# Side-chain replacements in a minibinder against a Leucobacter solute-binding protein

The target is a solute-binding protein family 3/N-terminal domain-containing protein from Leucobacter.

Target sequence, possibly one domain of the protein: MALAAALAGCGLSIPADPDRSLEHARGDELRVGIAVEPRLSTAEDPPRGPLPDLARGFAEELHARVVWEMGSEESLVRMLEEDEIDLALGDFSPETPWSDRSAVSRPFAAEGVDAELVALLPAGENALLSEFEGYIDATRRAV

Starting binder sequence: SEEDYRFYKALKIIYYIYLYLQYLYREVERGRREGWPEREIRKLEEKIERSEKSKRIWIERARRYLQQ

Folding the sequences together gives this model.
Amino acid sequence: MALAAALAGCGLSIPADPDRSLEHARGDELRVGIAVEPRLSTAEDPPRGPLPDLARGFAEELHARVVWEMGSEESLVRMLEEDEIDLALGDFSPETPWSDRSAVSRPFAAEGVDAELVALLPAGENALLSEFEGYIDATRRAV
Amino acid sequence: SEEDYRFYKALKIIYYIYLYLQYLYREVERGRREGWPEREIRKLEEKIERSEKSKRIWIERARRYLQQ
Repeated sequence: MALAAALAGCGLSIPADPDRSLEHARGDELRVGIAVEPRLSTAEDPPRGPLPDLARGFAEELHARVVWEMGSEESLVRMLEEDEIDLALGDFSPETPWSDRSAVSRPFAAEGVDAELVALLPAGENALLSEFEGYIDATRRAV
Repeated sequence: SEEDYRFYKALKIIYYIYLYLQYLYREVERGRREGWPEREIRKLEEKIERSEKSKRIWIERARRYLQQ
């Protein structure tokens, strides 16, 4: 059974995402949607606040610059579905109804908010999701 | 049709979640064999739980698109 010996060399890594969002963001652009919530982000371009700061930190880990998109929750979810953004941040709770149209991160904390938040990512982009969750773990934001 | 496009997209998402789950199950097995801290094993198990739930959601969505 020569196939069994070959598996030692295949290395089991997270399968590539269907839209290759993590691969495209690394060293290039991380596209981030912000649904503005005053305690969490400003409406400026570029936005400021705890959620934009979180996105910048993640982009820095990827050696990427951030491209900002501002919008309503629904418009951002549509953009996730259409591969127009990589990450959506806002006042999203772990019980968010958007879980049927997006991938939902494990919960994390944001400065100035007592409640747990989640990020929304494109459904099926598991490598990107895993990378983001590793980031929140490393910064001790995960709850 | 629009419903055909949505059905095909749902199948693609399901397939990639399935691949991710296979990776996670193998990582748990490797971590247990190599004696990783229980906390690290638990993190993988939580990812499995969420991914299994997501797969069920997308399977149900695919069924609805097919019936429309």

All structures and binding outcomes here are computed, and none has been measured.

## Tyr5Lys/Tyr20Ala/Lys43Arg

In the binder's first helix, Tyr5 has no steady target contact, while Tyr20 rests against target Ile14 and Asn126. Lys43, in the second helix, grazes target Arg106 and Asp137.

Computationally, the variant binds far less well than the starting binder, which remains the working design. It cannot be placed reliably on the target. Losing the Tyr20 ring is a plausible cause, although the three replacements are not separated.

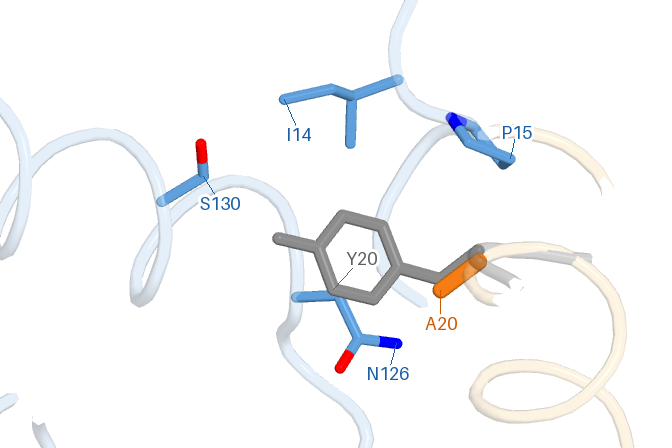
Tyr20Ala overlaid on the earlier pose near target Ile14 and Asn126, with the old side chain gray, the new one orange and target residues blue. Only one of the repeated predictions is pictured each time, with dashes for its possible hydrogen bonds; some don't hold up in repeat predictions, and the text doesn't count them.

## Lys9Arg/Tyr18Leu/Trp58His

Binder Lys9 hydrogen-bonds to the backbone of target Glu81, and Tyr18 has no lasting contact. Trp58, in the second helix, lies against target Arg101 and Ala123.

If these replacements were made, binding would probably be severely compromised, and the model gives no dependable pose. Histidine is smaller and more polar than tryptophan and may cover that patch poorly, but either other change could contribute.

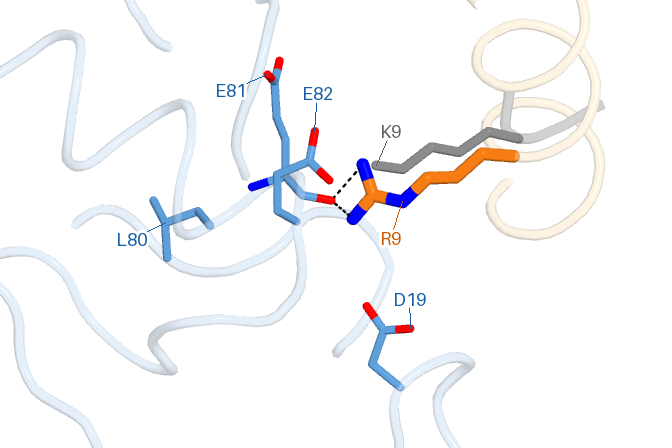
Lys9Arg beside target Asp19, Glu81 and Glu82.

## Tyr20Gln

This trial changes only binder Tyr20, the ring against target Ile14 and Asn126.

Under Tyr20Gln, predicted affinity drops sharply, and the binder's position becomes uncertain. Glutamine can form hydrogen bonds but lacks a broad nonpolar face. Together with the alanine variant, this suggests that the site needs a large packing surface.

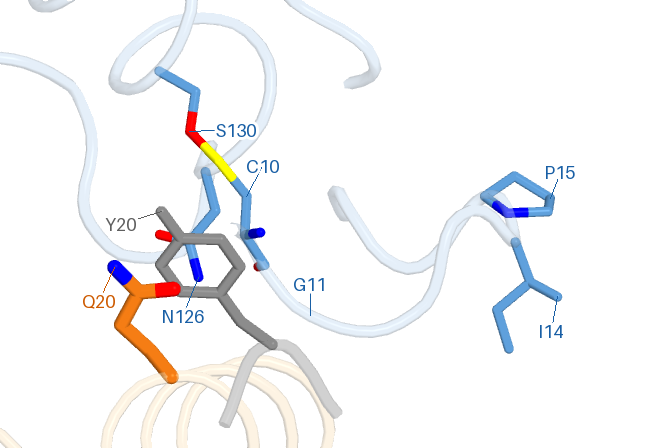
Tyr20Gln near target Ile14, Pro15 and Asn126.

## Arg50Tyr

Binder Arg50, in the second helix, leans on target Arg106 and forms a salt bridge with target Glu133.

The variant's computed binding compares unfavorably with the working design's, and no clear arrangement emerges. Tyrosine could still lie against an arginine, but it lacks the positive charge that probably suits the nearby glutamate.

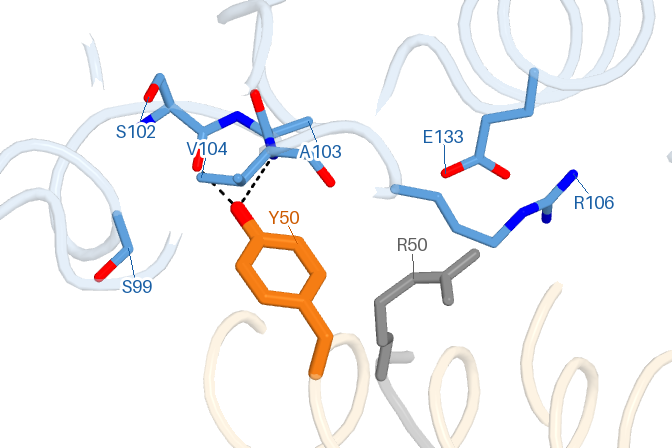
Arg50Tyr near target Arg106 and Glu133.

## Tyr5Asn/Tyr16Met/Arg61Glu

Binder Tyr5 makes no consistent contact. Tyr16 covers target Ala16, Asp17 and Pro18 and has a backbone hydrogen bond with target Asn126. Binder Arg61 hydrogen-bonds to the backbone of target Asp100.

These replacements would probably weaken binding greatly, and the modelled complex is unreliable. Methionine removes a flat ring from the target loop, while glutamate brings negative charge toward an aspartate. Either could be responsible.

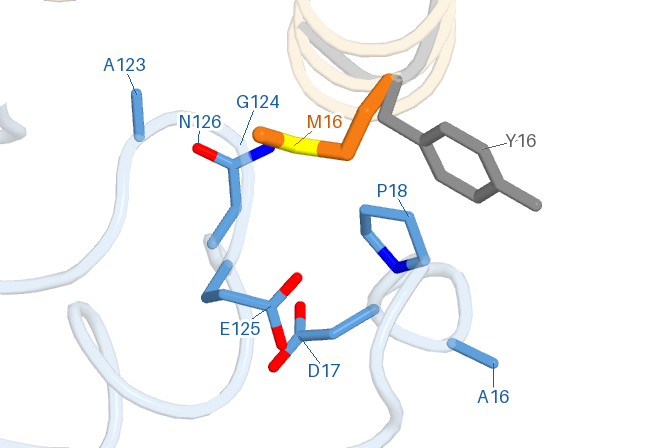
Tyr16Met overlaid on the earlier pose near target Ala16, Asp17, Pro18 and Asn126.

## Tyr23Phe

Binder Tyr23, in the first helix, lies along the target loop at Leu12, Ser13 and Ile14.

Under Tyr23Phe, predicted affinity moves downward, and the pose is poorly defined. Only the hydroxyl is removed, so that group appears to matter. The starting contacts include no hydrogen bond for it and do not explain the loss.

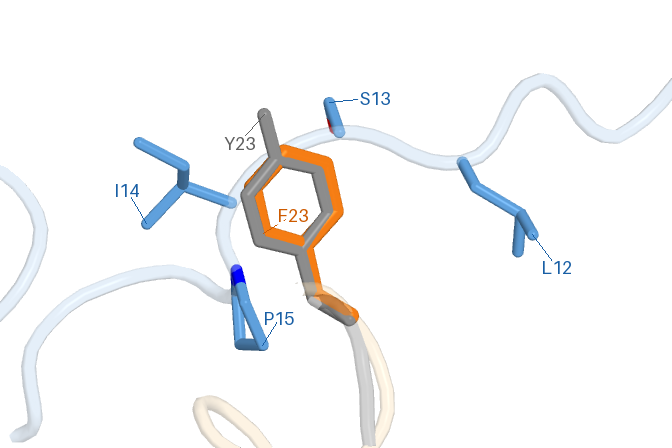
Tyr23Phe overlaid on the earlier pose beside target Leu12, Ser13 and Ile14.

## Tyr16Trp/Ile17Val/Tyr23Ser

Binder Tyr16 and Tyr23 both sit on the target loop running from Leu12 to Pro18. Binder Ile17 only brushes target Asn126.

In the calculation, this variant binds much more poorly than the working design and finds no settled position. Serine removes one ring from the loop and tryptophan enlarges another, so both lost packing and crowding are possible.

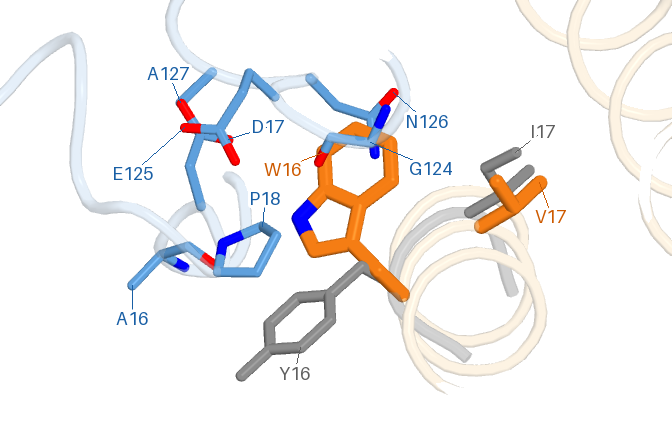
Tyr16Trp/Ile17Val overlaid on the earlier pose near target Asp17, Pro18 and Asn126.

## Lys9Arg/Tyr16Phe/Leu19Ala

Binder Lys9 reaches the backbone of target Glu81, Tyr16 covers target Ala16 to Pro18, and Leu19 touches target Pro15.

With these replacements, binding would probably be compromised, and the placement is again uncertain. Phenylalanine keeps the ring at position 16, while alanine probably leaves target Pro15 less covered. The effect cannot be assigned to one change.

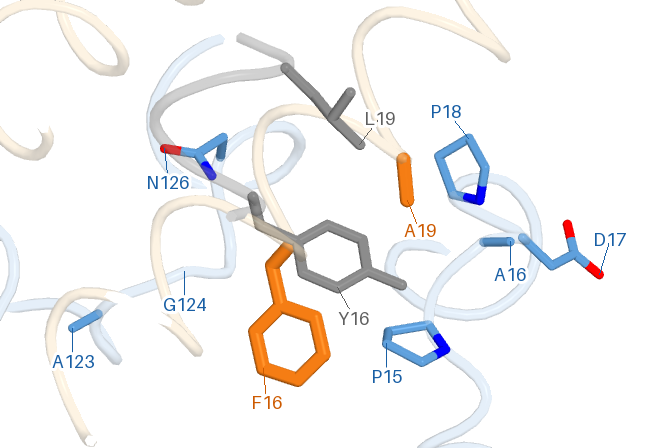
Tyr16Phe/Leu19Ala near target Pro15, Ala16, Asp17 and Pro18.

## Leu19Gln/Ile57Lys/Trp58Phe

Binder Leu19 touches target Pro15. In the second helix, Ile57 rests on target Asp100, and Trp58 on target Arg101 and Ala123.

Under these replacements, predicted affinity moves upward, and the variant becomes the working design. Gln19 retains the proline contact. Lys57 lies against target Ser99 and Asp100 and hydrogen-bonds to the serine. Phe58 contacts target Asp100, Arg101, Ser102 and Ala123.

Lysine plausibly suits this polar, aspartate-bearing loop better than isoleucine, and the smaller ring may fit more closely. No trial isolates either contribution.

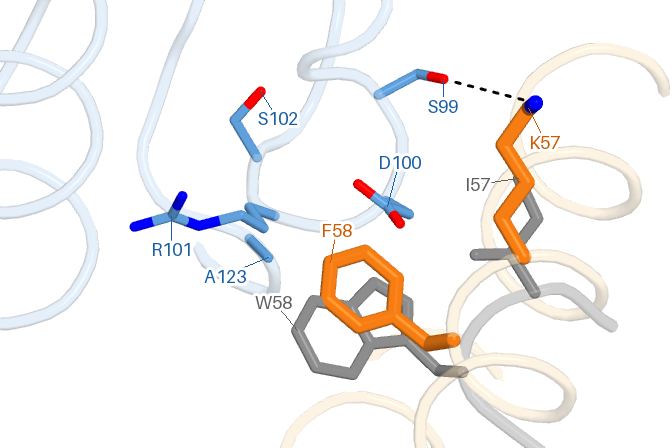
Trp58Phe/Ile57Lys near target Ser99, Asp100, Arg101 and Ala123.

## Lys12Gln/Ile13Gln/Glu45Tyr

In the working design, Lys12 lies against target Pro18 and Ile13 against target Ala123. Binder Glu45 has no regular target partner.

Computed binding is far weaker than the working design's, with no trustworthy pose. Glutamine at 13 puts a polar group at a nonpolar contact, and glutamine at 12 removes a positive charge near target Asp19. Both may contribute.

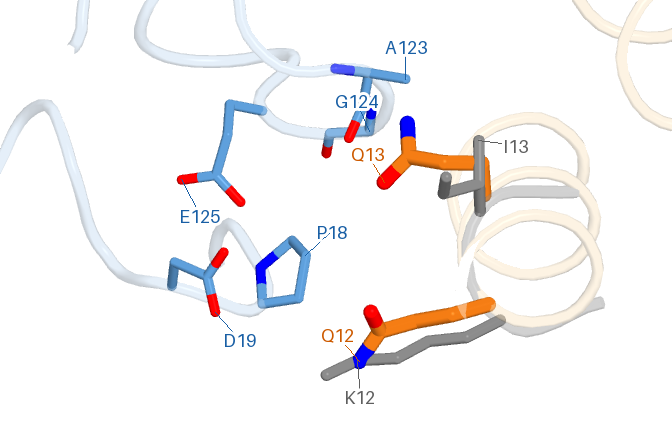
Ile13Gln/Lys12Gln overlaid on the earlier pose near target Pro18, Asp19 and Ala123.

## Arg6Glu/Arg30Leu/Phe58Tyr

Binder Arg6 forms a salt bridge with target Glu82, and Arg30 skims target Leu12. Binder Phe58 sits against target Asp100 to Ser102 and Ala123.

If these replacements were made, binding would probably suffer greatly. The complex is too uncertain to show new contacts. Charge reversal at position 6 could repel the target glutamate, and the added hydroxyl at 58 may be hard to accommodate.

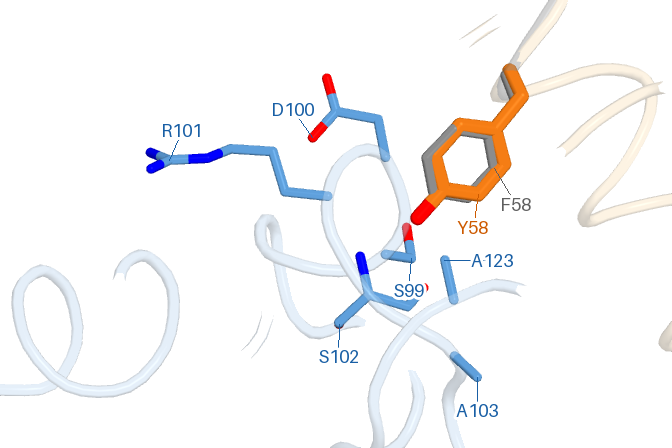
Phe58Tyr overlaid on the earlier pose near target Asp100, Arg101, Ser102 and Ala123.

## Tyr15Phe/Phe58Asn/Arg61Asp

Binder Tyr15 has marginal contact with target Ala4, and Phe58 covers the patch around target Arg101 and Ala123. Binder Arg61 now forms a salt bridge with target Asp100 and lies against target Arg101 despite their like charges.

Under these replacements, predicted affinity falls steeply, and the binder has no well-defined position. Removing the ring and turning a salt bridge into a pair of acids could each disrupt this end of the interface.

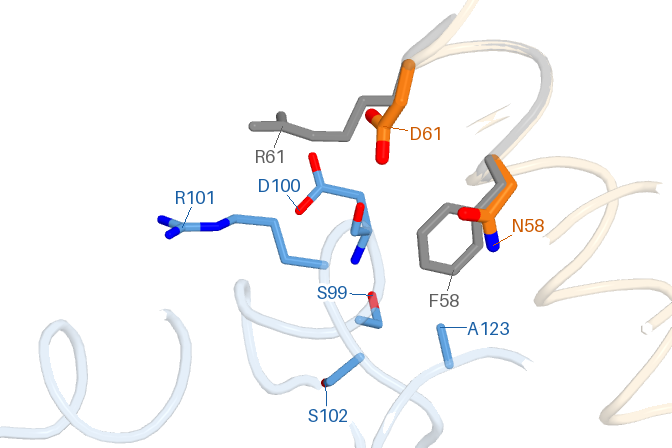
Phe58Asn/Arg61Asp overlaid on the earlier pose near target Asp100, Arg101 and Ala123.

## Lys12Arg/Glu27Val/Arg61Tyr

Binder Lys12 touches target Pro18, Glu27 lightly meets target Leu12, and Arg61 pairs with target Asp100.

Computationally, the variant compares very unfavorably with the working design and cannot be positioned with confidence. Position 12 keeps its charge, whereas tyrosine at 61 cannot form the salt bridge. That loss is a plausible but unisolated cause.

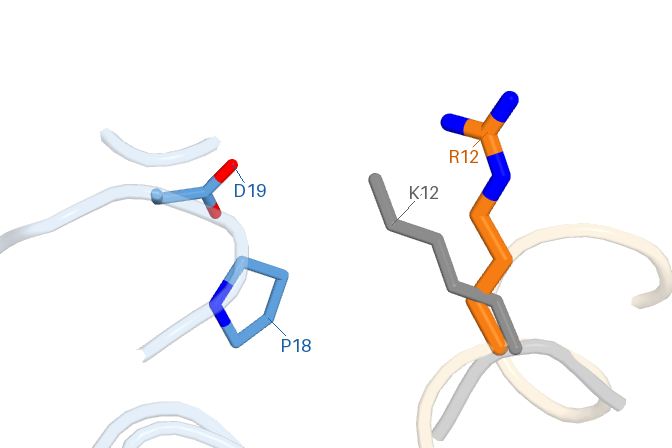
Lys12Arg overlaid on the earlier pose beside target Pro18 and Asp19.

## Gln19Phe

Binder Gln19, in the first helix, rests against target Pro15.

With this replacement, binding would probably be about the same, so the working design keeps glutamine. Phe19 makes only glancing contact with the proline, and binder Tyr23 loses its own contact there. The position appears to accept both polar and nonpolar side chains, with no benefit from the ring.

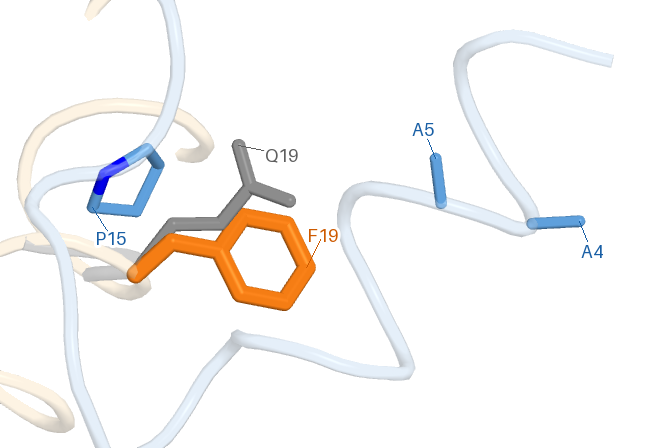
Gln19Phe near target Ala4, Ala5 and Pro15.

## Tyr15Ser/Arg50Leu/Phe58Glu

Binder Tyr15 grazes target Ala4. Arg50 lies against the like-charged target Arg106 and pairs with target Glu133, while Phe58 covers the patch beside target Asp100.

Under these replacements, predicted affinity moves far downward, and no reliable pose remains. Leucine removes positive charge, as tyrosine did at position 50. Glutamate at 58 also puts an acid in place of a ring near an aspartate, which may add to the loss.

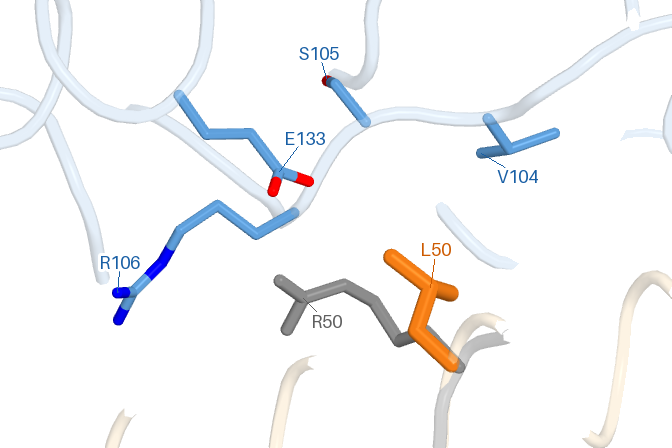
Arg50Leu overlaid on the earlier pose near target Arg106 and Glu133.

## Lys47Arg

Binder Lys47, in the second helix, forms a salt bridge with target Glu133.

Computationally, the variant binds far better than the working design and takes its place. Arg47 keeps the salt bridge, adds a hydrogen bond to the backbone of target Val104, and lies against target Leu129. Elsewhere, binder Arg61 gains a salt bridge with target Glu81, and binder Tyr23 loses contact with target Pro15.

Arginine's longer reach and flat guanidinium group, with several hydrogen-bond donors, probably let it engage the target's helix and loop together.

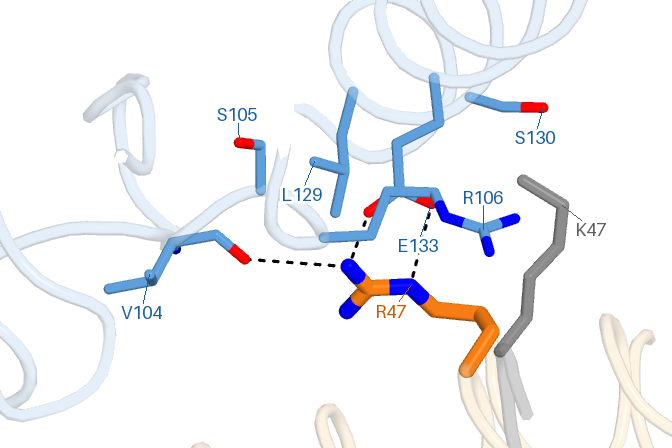
Lys47Arg near target Val104, Leu129 and Glu133.

## Ser1Asp/Arg50Glu/Phe58Gln

Binder Ser1, at the chain's start, has no steady contact. Arg50 now rests on target Arg106 alone, and Phe58 on target Asp100, Arg101 and Ala123.

If these replacements were made, binding would probably be greatly compromised. Asp1 and Glu50 make no persistent contact, Gln58 only brushes target Asp100 and Ala123, and binder Arg61 no longer packs against target Arg101. Lost packing along the second helix is a likely cause, and Glu50 may also be repelled by target Glu133.

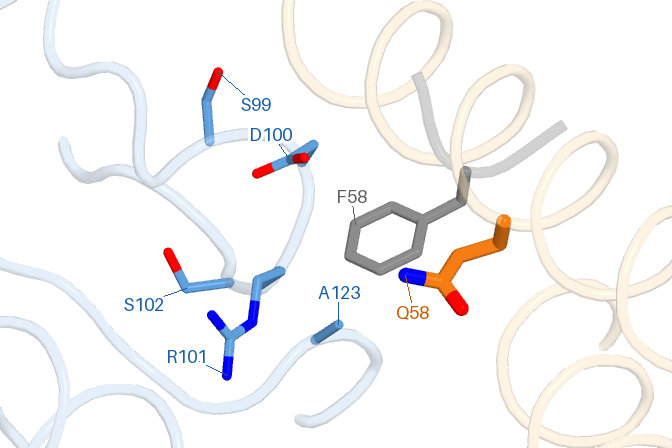
Phe58Gln near target Asp100, Arg101 and Ala123.

## The resulting design

The best design carries Leu19Gln/Lys47Arg/Ile57Lys/Trp58Phe. It is predicted to bind far better than the starting binder, with a confidently modelled interface.

Final binder sequence: SEEDYRFYKALKIIYYIYQYLQYLYREVERGRREGWPEREIRKLEERIERSEKSKRKFIERARRYLQQ

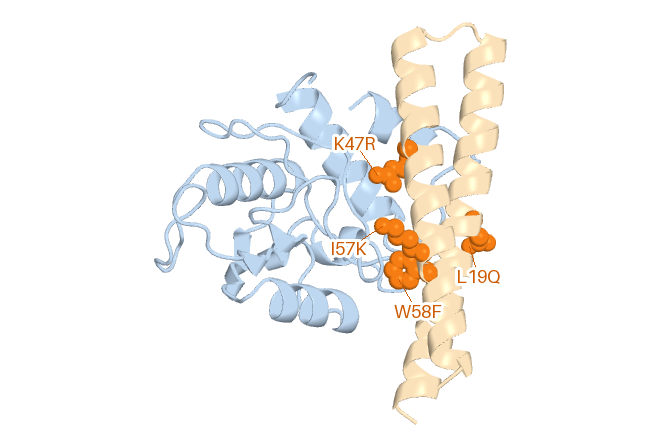
The whole final complex, with the target pale blue, the binder pale orange and side chains that differ from the start as orange spheres.

## What the target wants from a binder

On the binder's first helix, the predictions favor tyrosines at 16, 20 and 23, against the target's Leu12 to Pro18 loop and Asn126. Single replacements support Tyr20 and Tyr23, while the evidence for Tyr16 comes from combinations. Binder Ile13 supplies a nonpolar contact with target Ala123, and position 19 accepts glutamine or phenylalanine.

On the second helix, they favor long, positively charged side chains. Arg47 has the clearest support, linking target Glu133, Leu129 and the Val104 backbone. Binder Arg50 lies against target Arg106, and Lys57 and Arg61 engage the loop around target Asp100. In the final model, binder Lys43 and Arg64 also pair with target Asp137 and Asp100, respectively. Position 58 appears to need a largely nonpolar ring, with phenylalanine in the best design.

The predictions disfavor replacing Tyr20, Tyr23 or Arg50. Less certainly, because these changes come only in combination, they argue against polar replacements at 13 or 58, removing the positive charge at 61, and placing acids near target Glu82, Asp100 or Glu133.